Engineer: The target is the homeodomain-only protein of a teleost fish, possibly just one domain of it. Its site combines helical surface with a connecting loop, and the binder is a nanobody.

Target sequence: MSSKAMECMMLAEEQTKVLEDSFTKVTRHPDGTTLMLIAAECGLSEEDTQKWFKLRNAQWRKAEGLPSELGSVLD

Starting nanobody: EVQLVESGGGLVQPGGSLRLSCAASGRTSDTVAMGWYRQAPGKGRELVAGILVSSGFTGYADSVKGRFTISRDNAKNTLYLQMNSLRPEDTAVYYCAFEQPDPGSDPGDTYKYWGQGTLVTVSS

A model of the two together, with the target as the first chain:
């Protein structure tokens, strides 16, 4: 799901590399100065950069095996 | 905790130069971004220039590109802003800010620590 959504952003390989390095080395939730600088470095708007991080966090949570908080009651 | 002290502000004529300094003390090793902001009378605080620590990337507001240069001295924990070709519209209180991860409120969010500001007045 989130991989397909990120593919729809049509990012160049270099842009994705900047974003992934920032996610792993800087923060999973950039805001303020950090968000502006990451966006400028990869050539995206702040809005699109923040959208990418939201999608990437969803992917990260799924990869960590985190259960849905709402689904823990059913099974 | 981080304490930030700005210095170097003052009164300068149009076309002049100033160099601002921001001395950082305390727990600075977790800093992920650094920047200079300014607030002109009656306006909001705006980002002027910043550095991403991990990559060393520097970014600037369009209004100051080519005139201002941000730099740091890691050994002295000091952030600089060299301001050249100053204009009256650069008049503002300048603040430095250090951003660090906030492990307590939202994983991966950052907190900003601010100095008290230094006044730059550009007037003939």
């Amino acid at each position: 799901m989130s991989s397909k959504a990120m593919e729809c952003m049509m990012l160049a390989e270099e842009q994705t590399k900047v974003l992934e390095d920032s996610f792993t080395k800087v923060t999973r939730h950039p805001d303020g100065t950090t968000l502006m600088l990451i966006a400028a470095e990869c050539g995206l708007s702040e809005e699109d950069t923040q959208k990418w991080f939201k999608l990437r966090n969803a992917q990260w949570r799924k990869a960590e095996g985190l259960p849905s908080e709402l689904g823990s009651v059913l099974d | 905790e981080v304490q930030l002290v700005e210095s170097g502000g003052g009164l300068v004529q149009p076309g002049g130069s100033l160099r601002l300094s921001c001395a950082a003390s305390g727990r600075t090793s977790d800093t992920v971004a650094m920047g200079w902001y300014r607030q002109a009378p009656g306006k909001g605080r705006e980002l002027v220039a910043g550095i991403l620590v991990s990559s060393g990337f520097t970014g600037y507001a369009d209004s100051v590109k080519g005139r201002f240069t941000i730099s740091r001295d890691n050994a002295k924990n000091t952030l600089y802003l060299q301001m050249n070709s100053l204009r009256p519209e650069d008049t503002a209180v300048y603040y430095c800010a250090f951003e660090q991860p906030d492990p307590g409120s939202d994983p991966g969010d950052t907190y900003k620590y601010w100095g008290q500001g230094t006044l730059v007045t550009v007037s003939s």

How do they meet?

Analyst: Every effect on binding we discuss, like every structure, is computed rather than measured. Numbering runs sequentially along each chain, without an antibody scheme. The nanobody's CDR2 lies against target helix residues L37, I38, A40 and E41, with its framework over target T33 and M36. CDR1 touches target V26, while CDR3 hydrogen-bonds to target T27, H29 and T34.

Engineer: The first round mutates the nanobody with G50→S + L52→G + D109→K. What happens?

Analyst: L52 rests on target L37 and I38, G50 grazes target L37, and D109 brushes target T27 and H29. The variant ranks worse, so the starting design stays. No reliable pose emerges. Removing leucine's hydrophobic cover may hurt, but the mutations cannot be judged separately.

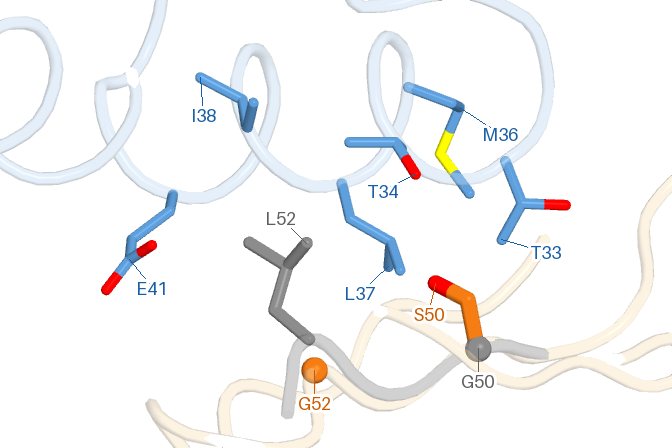
L52→G and G50→S overlaid on the earlier pose near target L37 and I38, with old side chains gray, new ones orange and target residues blue. The close-ups each come from a single predicted structure, whose polar contacts are dashed; the text counts only contacts that most of the models share.

Engineer: What about P101→R + P107→D?

Analyst: P101 has no steady partner, and the backbone of P107 hydrogen-bonds to target H29. The pair is predicted to strengthen binding and gives the best design so far. R101 hydrogen-bonds to the target backbone at K25 and V26. D107 lies against target H29 and forms a salt bridge with target R61, though the target's negative E69 is close. Binder D106 also gains a backbone hydrogen bond to target R28. These polar links probably help, with either mutation potentially responsible.

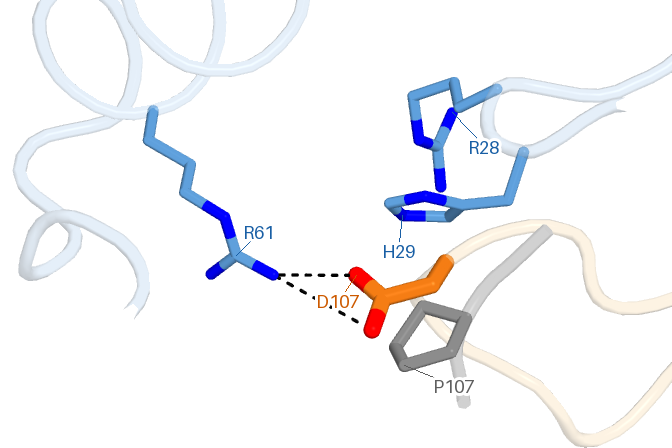
P107→D beside target R28, H29 and R61.

Engineer: Building on that, V32→I + R101→E?

Analyst: V32 sits against target V26, and R101 holds the target backbone at K25 and V26. This ranks about the same and is not kept. I32 reaches target V26, T27 and T34, whereas E101 only skims V26. Binder D107 gains a backbone hydrogen bond to target H29, and binder L47 leaves target T33. Gains and losses may cancel.

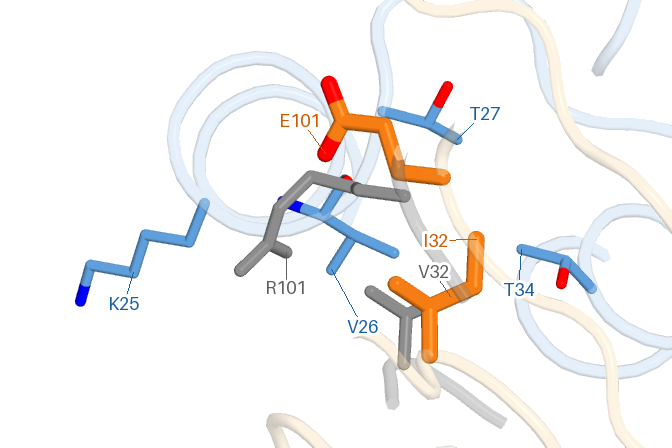
V32→I and R101→E with target K25, V26, T27 and T34.

Engineer: How does A33→F fare?

Analyst: This CDR1 alanine nestles against target T34. Phenylalanine is far less likely to bind, by the model, and the complex has no dependable pose. The ring is probably too large for the space.

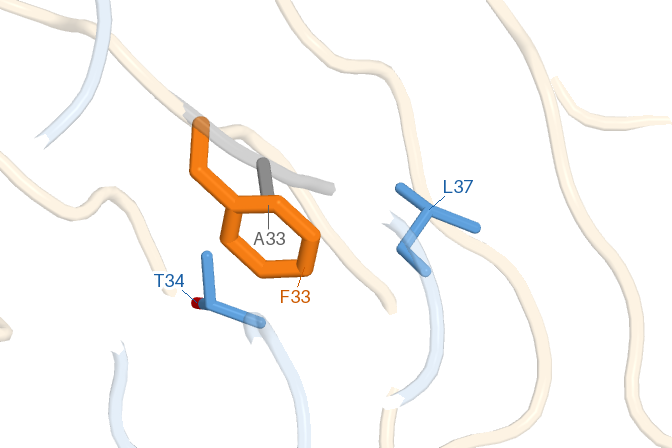
A33→F near target T34 and L37.

Engineer: And S55→Y?

Analyst: S55, in CDR2, hydrogen-bonds to target E41. Tyrosine ranks far worse, leaving the nanobody's placement uncertain. It retains a hydroxyl but carries it much farther out on a rigid ring, which plausibly spoils the bond to the glutamate.

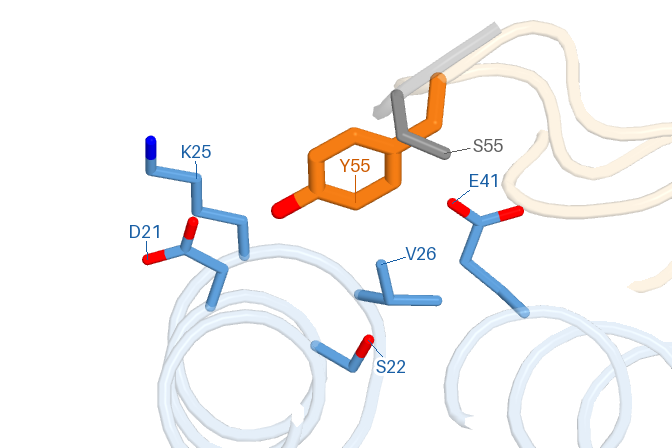
S55→Y among target D21, S22, K25, V26 and E41.

Engineer: What comes of G50→F + R101→L + D109→S?

Analyst: G50 lightly touches target L37, R101 bonds to the target backbone at K25 and V26, and D109 skims target T27 and H29. The combination is predicted to weaken binding greatly, with no trustworthy contacts to read. Leucine's side chain cannot donate arginine's hydrogen bonds, and phenylalanine may crowd the helix, but neither explanation is isolated.

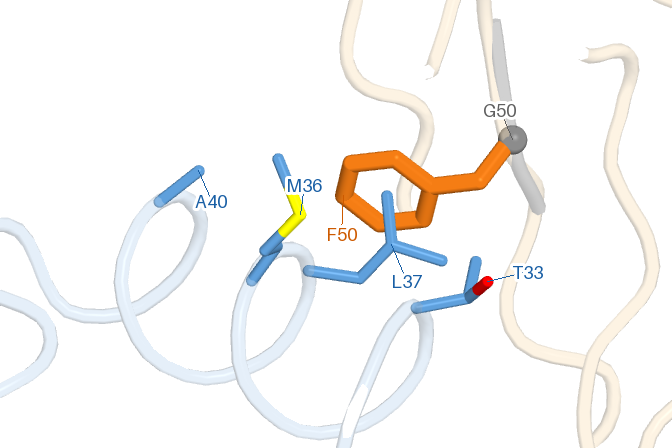
G50→F overlaid on the earlier pose beside target T33, M36, L37 and A40.

Engineer: What does F57→W do?

Analyst: F57, in CDR2, covers target L37, A40 and E41. Tryptophan ranks worse. It keeps target E41 and reaches target V18, but gives up L37 and A40. The larger ring seems to fit that hydrophobic patch less well.

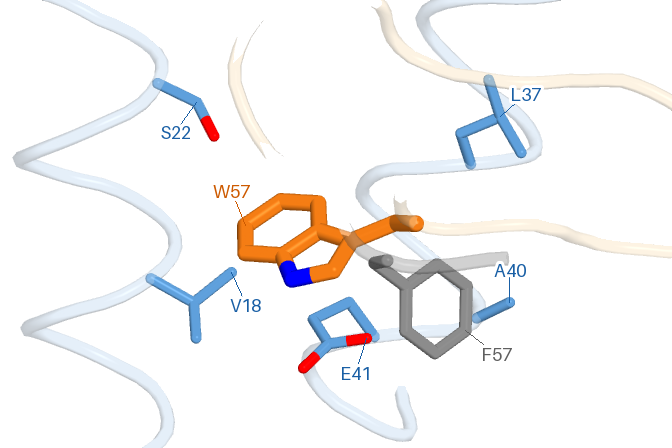
F57→W with target V18, L37, A40 and E41.

Engineer: Next is G50→S + R101→K + D107→G.

Analyst: G50 grazes target L37, and R101 bonds to the target backbone. D107 contacts target H29 and R61, near target E69. By the model, this variant is much less likely to bind, and its pose is unresolved. Glycine cannot form the salt bridge, and lysine may not reproduce arginine's bonding geometry. The serine could also contribute.

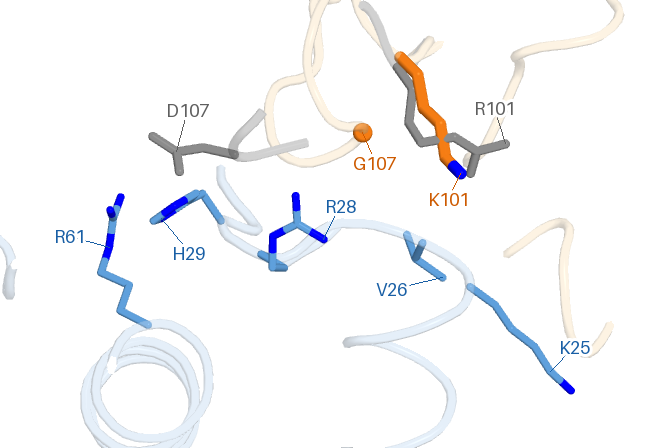
D107→G and R101→K overlaid on the earlier pose with target K25, V26, R28, H29 and R61.

Engineer: How about G50→Y + R101→I?

Analyst: Again, G50 just reaches target L37, while R101 holds the backbone of target K25 and V26. The pair ranks far worse and yields no credible arrangement. Added bulk beside the helix, lost hydrogen bonding, or both could account for it.

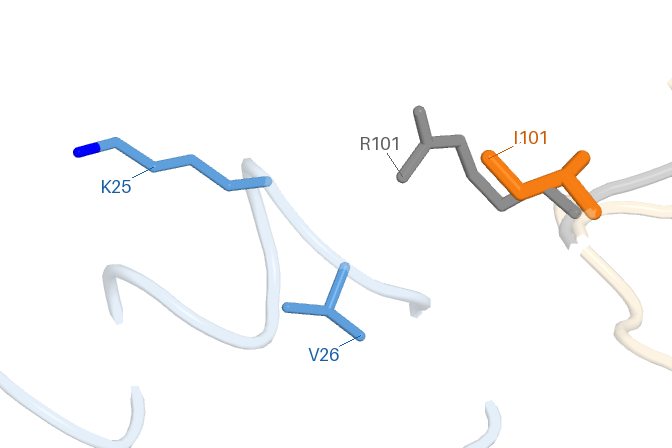
R101→I overlaid on the earlier pose near target K25 and V26.

Engineer: And G50→W + T110→R?

Analyst: G50 brushes target L37, and T110 in CDR3 leans on target T27. Together the mutations are predicted to weaken binding sharply. The new contacts are uncertain, but both put large side chains where small ones meet the target, so crowding is a reasonable guess.

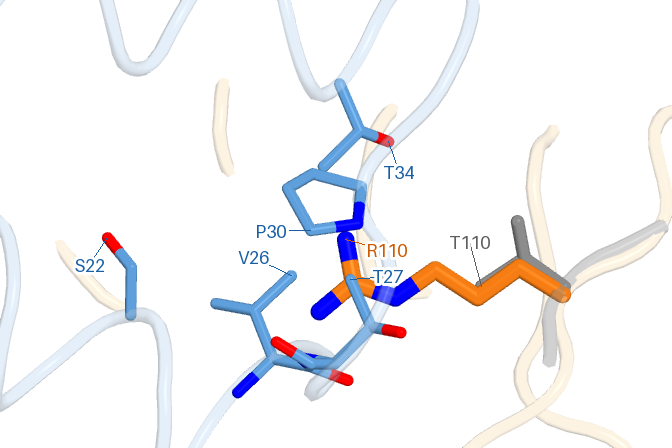
T110→R overlaid on the earlier pose near target V26, T27, P30 and T34.

Engineer: What happens with E99→K?

Analyst: In the best design so far, E99 of CDR3 hydrogen-bonds to the side chains and backbone of target T33 and T34, and rests against T33. Lysine ranks far worse, without a reliable pose. Although the target's acidic D31 is nearby, this spot probably needs a hydrogen-bond acceptor. A carboxylate can accept from threonine hydroxyls and exposed amides at a helix's start, which lysine cannot do.

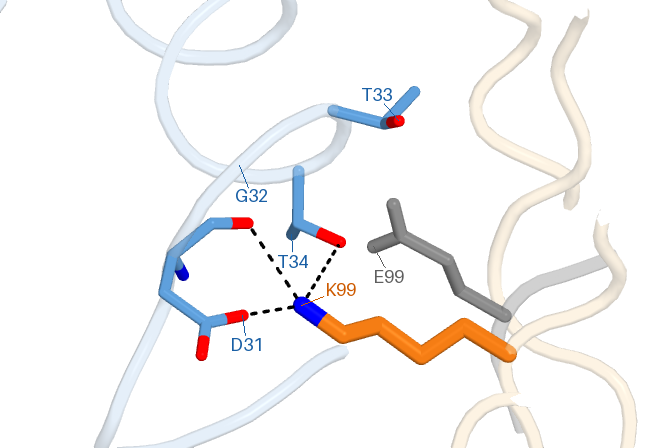
E99→K beside target D31, G32, T33 and T34.

Engineer: Then G50→K + G59→D + G108→A?

Analyst: G50 and G59 both skim target L37, and the backbone of G108 hydrogen-bonds to target T27. The model makes this variant far less likely to bind and cannot place it with confidence. Charges beside a hydrophobic leucine may be costly, and alanine might distort CDR3.

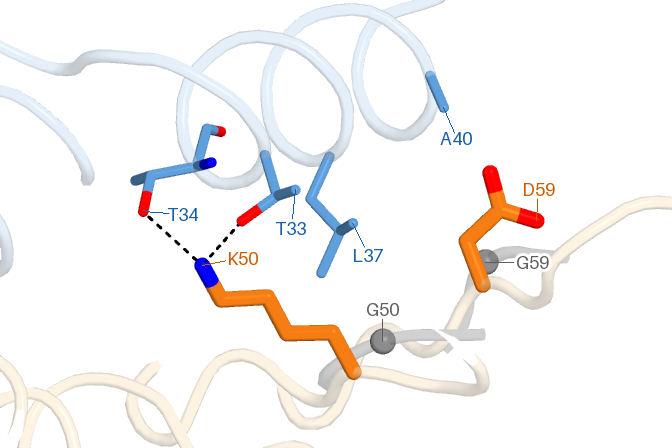
G50→K and G59→D near target T33, T34, L37 and A40.

Engineer: What of F57→N + E99→Y?

Analyst: F57 lies over target L37, A40 and E41, while E99 bonds to target T33 and T34. This ranks much worse, with no settled pose. Losing both the aromatic cover and the carboxylate is a likely cause, though their shares are unknown.

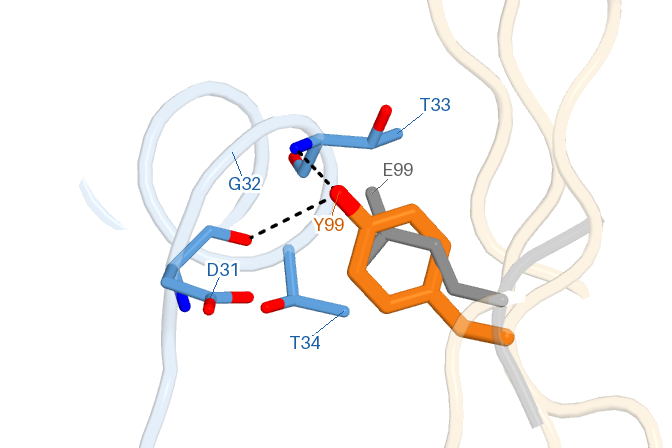
E99→Y with target D31, G32, T33 and T34.

Engineer: How does A33→V fare?

Analyst: Binder A33 sits against target T34. Valine is predicted to strengthen binding greatly, making this the best design so far. V33 lightly touches target V26, T34 and L37. Binder Y37, L47 and L52 gain packing against target T33, L37 and E41, respectively. Meanwhile F57 loses target L37, E99 loses a hydrogen bond to target T33, and D107 stops resting on target H29. Valine may fill a space too small for phenylalanine, although these mixed changes do not fully explain so large a gain.

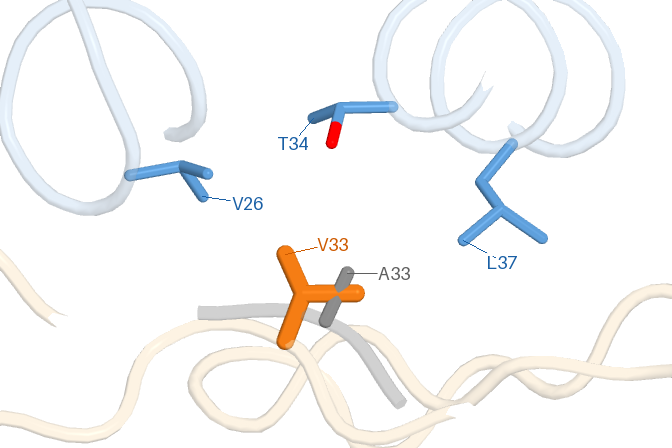
A33→V among target V26, T34 and L37.

Engineer: From there, T58→R + E99→D + S105→N?

Analyst: T58 and S105 have no lasting target contact. E99 now hydrogen-bonds to target T34, close to the like-charged target D31. The variant ranks better and becomes the best design so far. D99 keeps both relationships, and R58 and N105 find no steady partners. Binder D106 gains a salt bridge with target R28, though binder R101 also comes near that positive charge. Binder L52 loses target E41, and binder K112 loses its hydrogen bond to target T33. The shorter acid might let CDR3 settle differently, but no single mutation can take the credit.

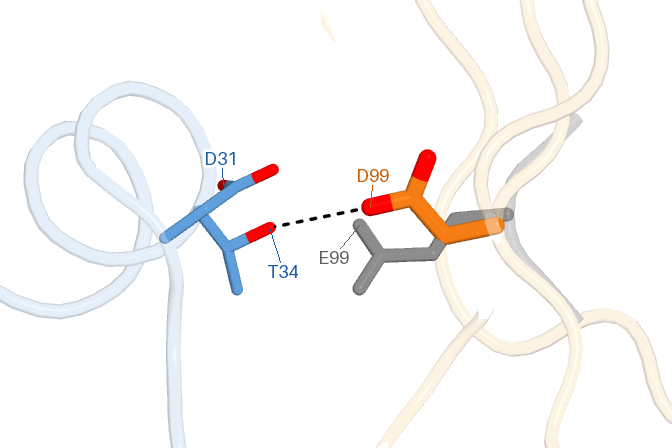
E99→D beside target D31 and T34.

Engineer: What about V33→L + F57→L + T110→I?

Analyst: V33 grazes target V26, T34 and L37, F57 covers target A40 and E41, and T110 brushes target V26 and T27. The set is far less likely to bind, by the model, and offers no dependable pose. L33 may overfill its space, as phenylalanine seems to, but the other mutations could matter as much.

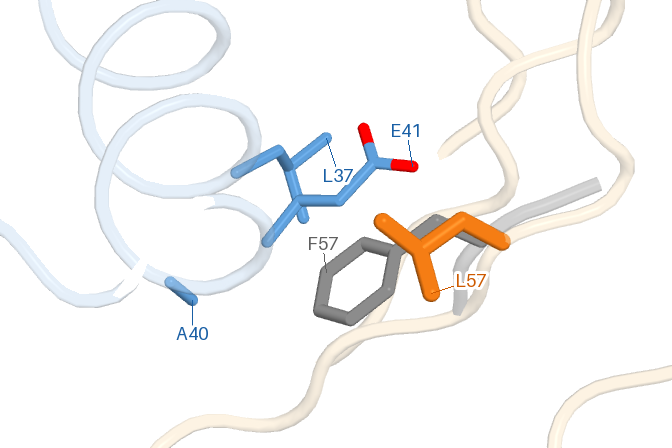
F57→L overlaid on the earlier pose with target L37, A40 and E41.

Engineer: And V33→P + S55→T + G59→V?

Analyst: V33 has those same light contacts, S55 hydrogen-bonds to target E41, and G59 skims target L37. This ranks far worse, and its contacts cannot be read reliably. Proline could reshape CDR1, while the branched threonine and valine could crowd CDR2 against the helix.

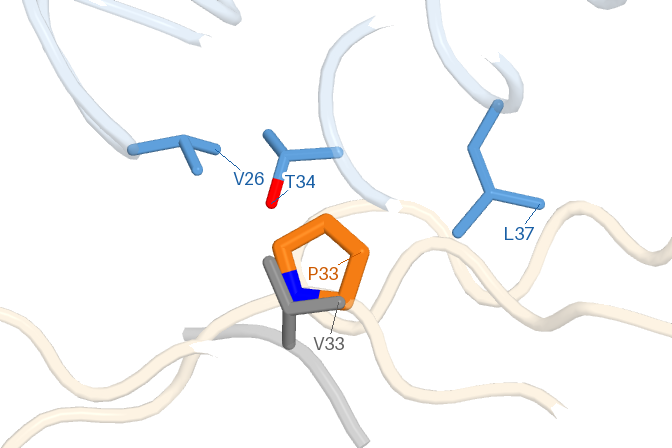
V33→P near target V26, T34 and L37.

Engineer: Which design is best overall?

Analyst: The one carrying A33→V + T58→R + E99→D + P101→R + S105→N + P107→D. It ranks far better than the start, and its interface is predicted with confidence.

Final nanobody: EVQLVESGGGLVQPGGSLRLSCAASGRTSDTVVMGWYRQAPGKGRELVAGILVSSGFRGYADSVKGRFTISRDNAKNTLYLQMNSLRPEDTAVYYCAFDQRDPGNDDGDTYKYWGQGTLVTVSS

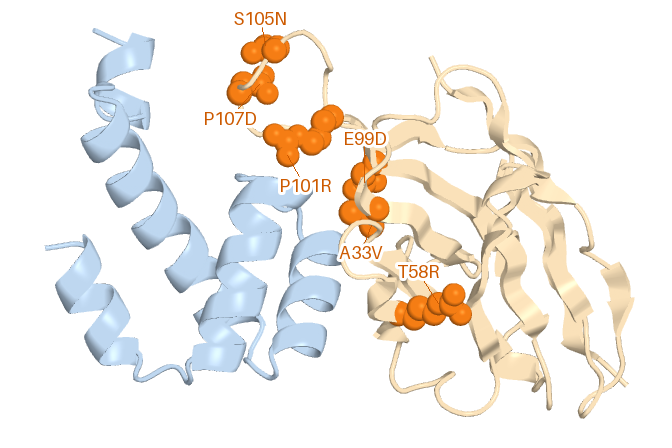
The whole final complex, with the target pale blue, the binder pale orange and side chains differing from the start as orange spheres.

Engineer: What does this target want from a binder?

Analyst: The predictions favor closely fitted hydrophobic side chains along the target helix. Valine at binder position 33 is the clearest gain. L52 covers target L37 and I38, and F57, preferred over tryptophan, covers target A40 and E41. Framework Y37 and L47 meet target T33, while binder V32 rests on target V26.

They also favor a small hydroxyl at binder position 55 for target E41, and an acid at 99 for target T34. In the final model, R101 bonds to the backbone of target T24, D106 pairs with target R28, and K112 pairs with target D31. The backbone from D106 to G108 holds the target loop at T27 and R28.

The predictions argue against aromatic bulk at binder positions 33 and 55, and against lysine at 99. Keeping glycine at 50 and 59 looks prudent too: every variant replacing either ranks worse, though always with other mutations present.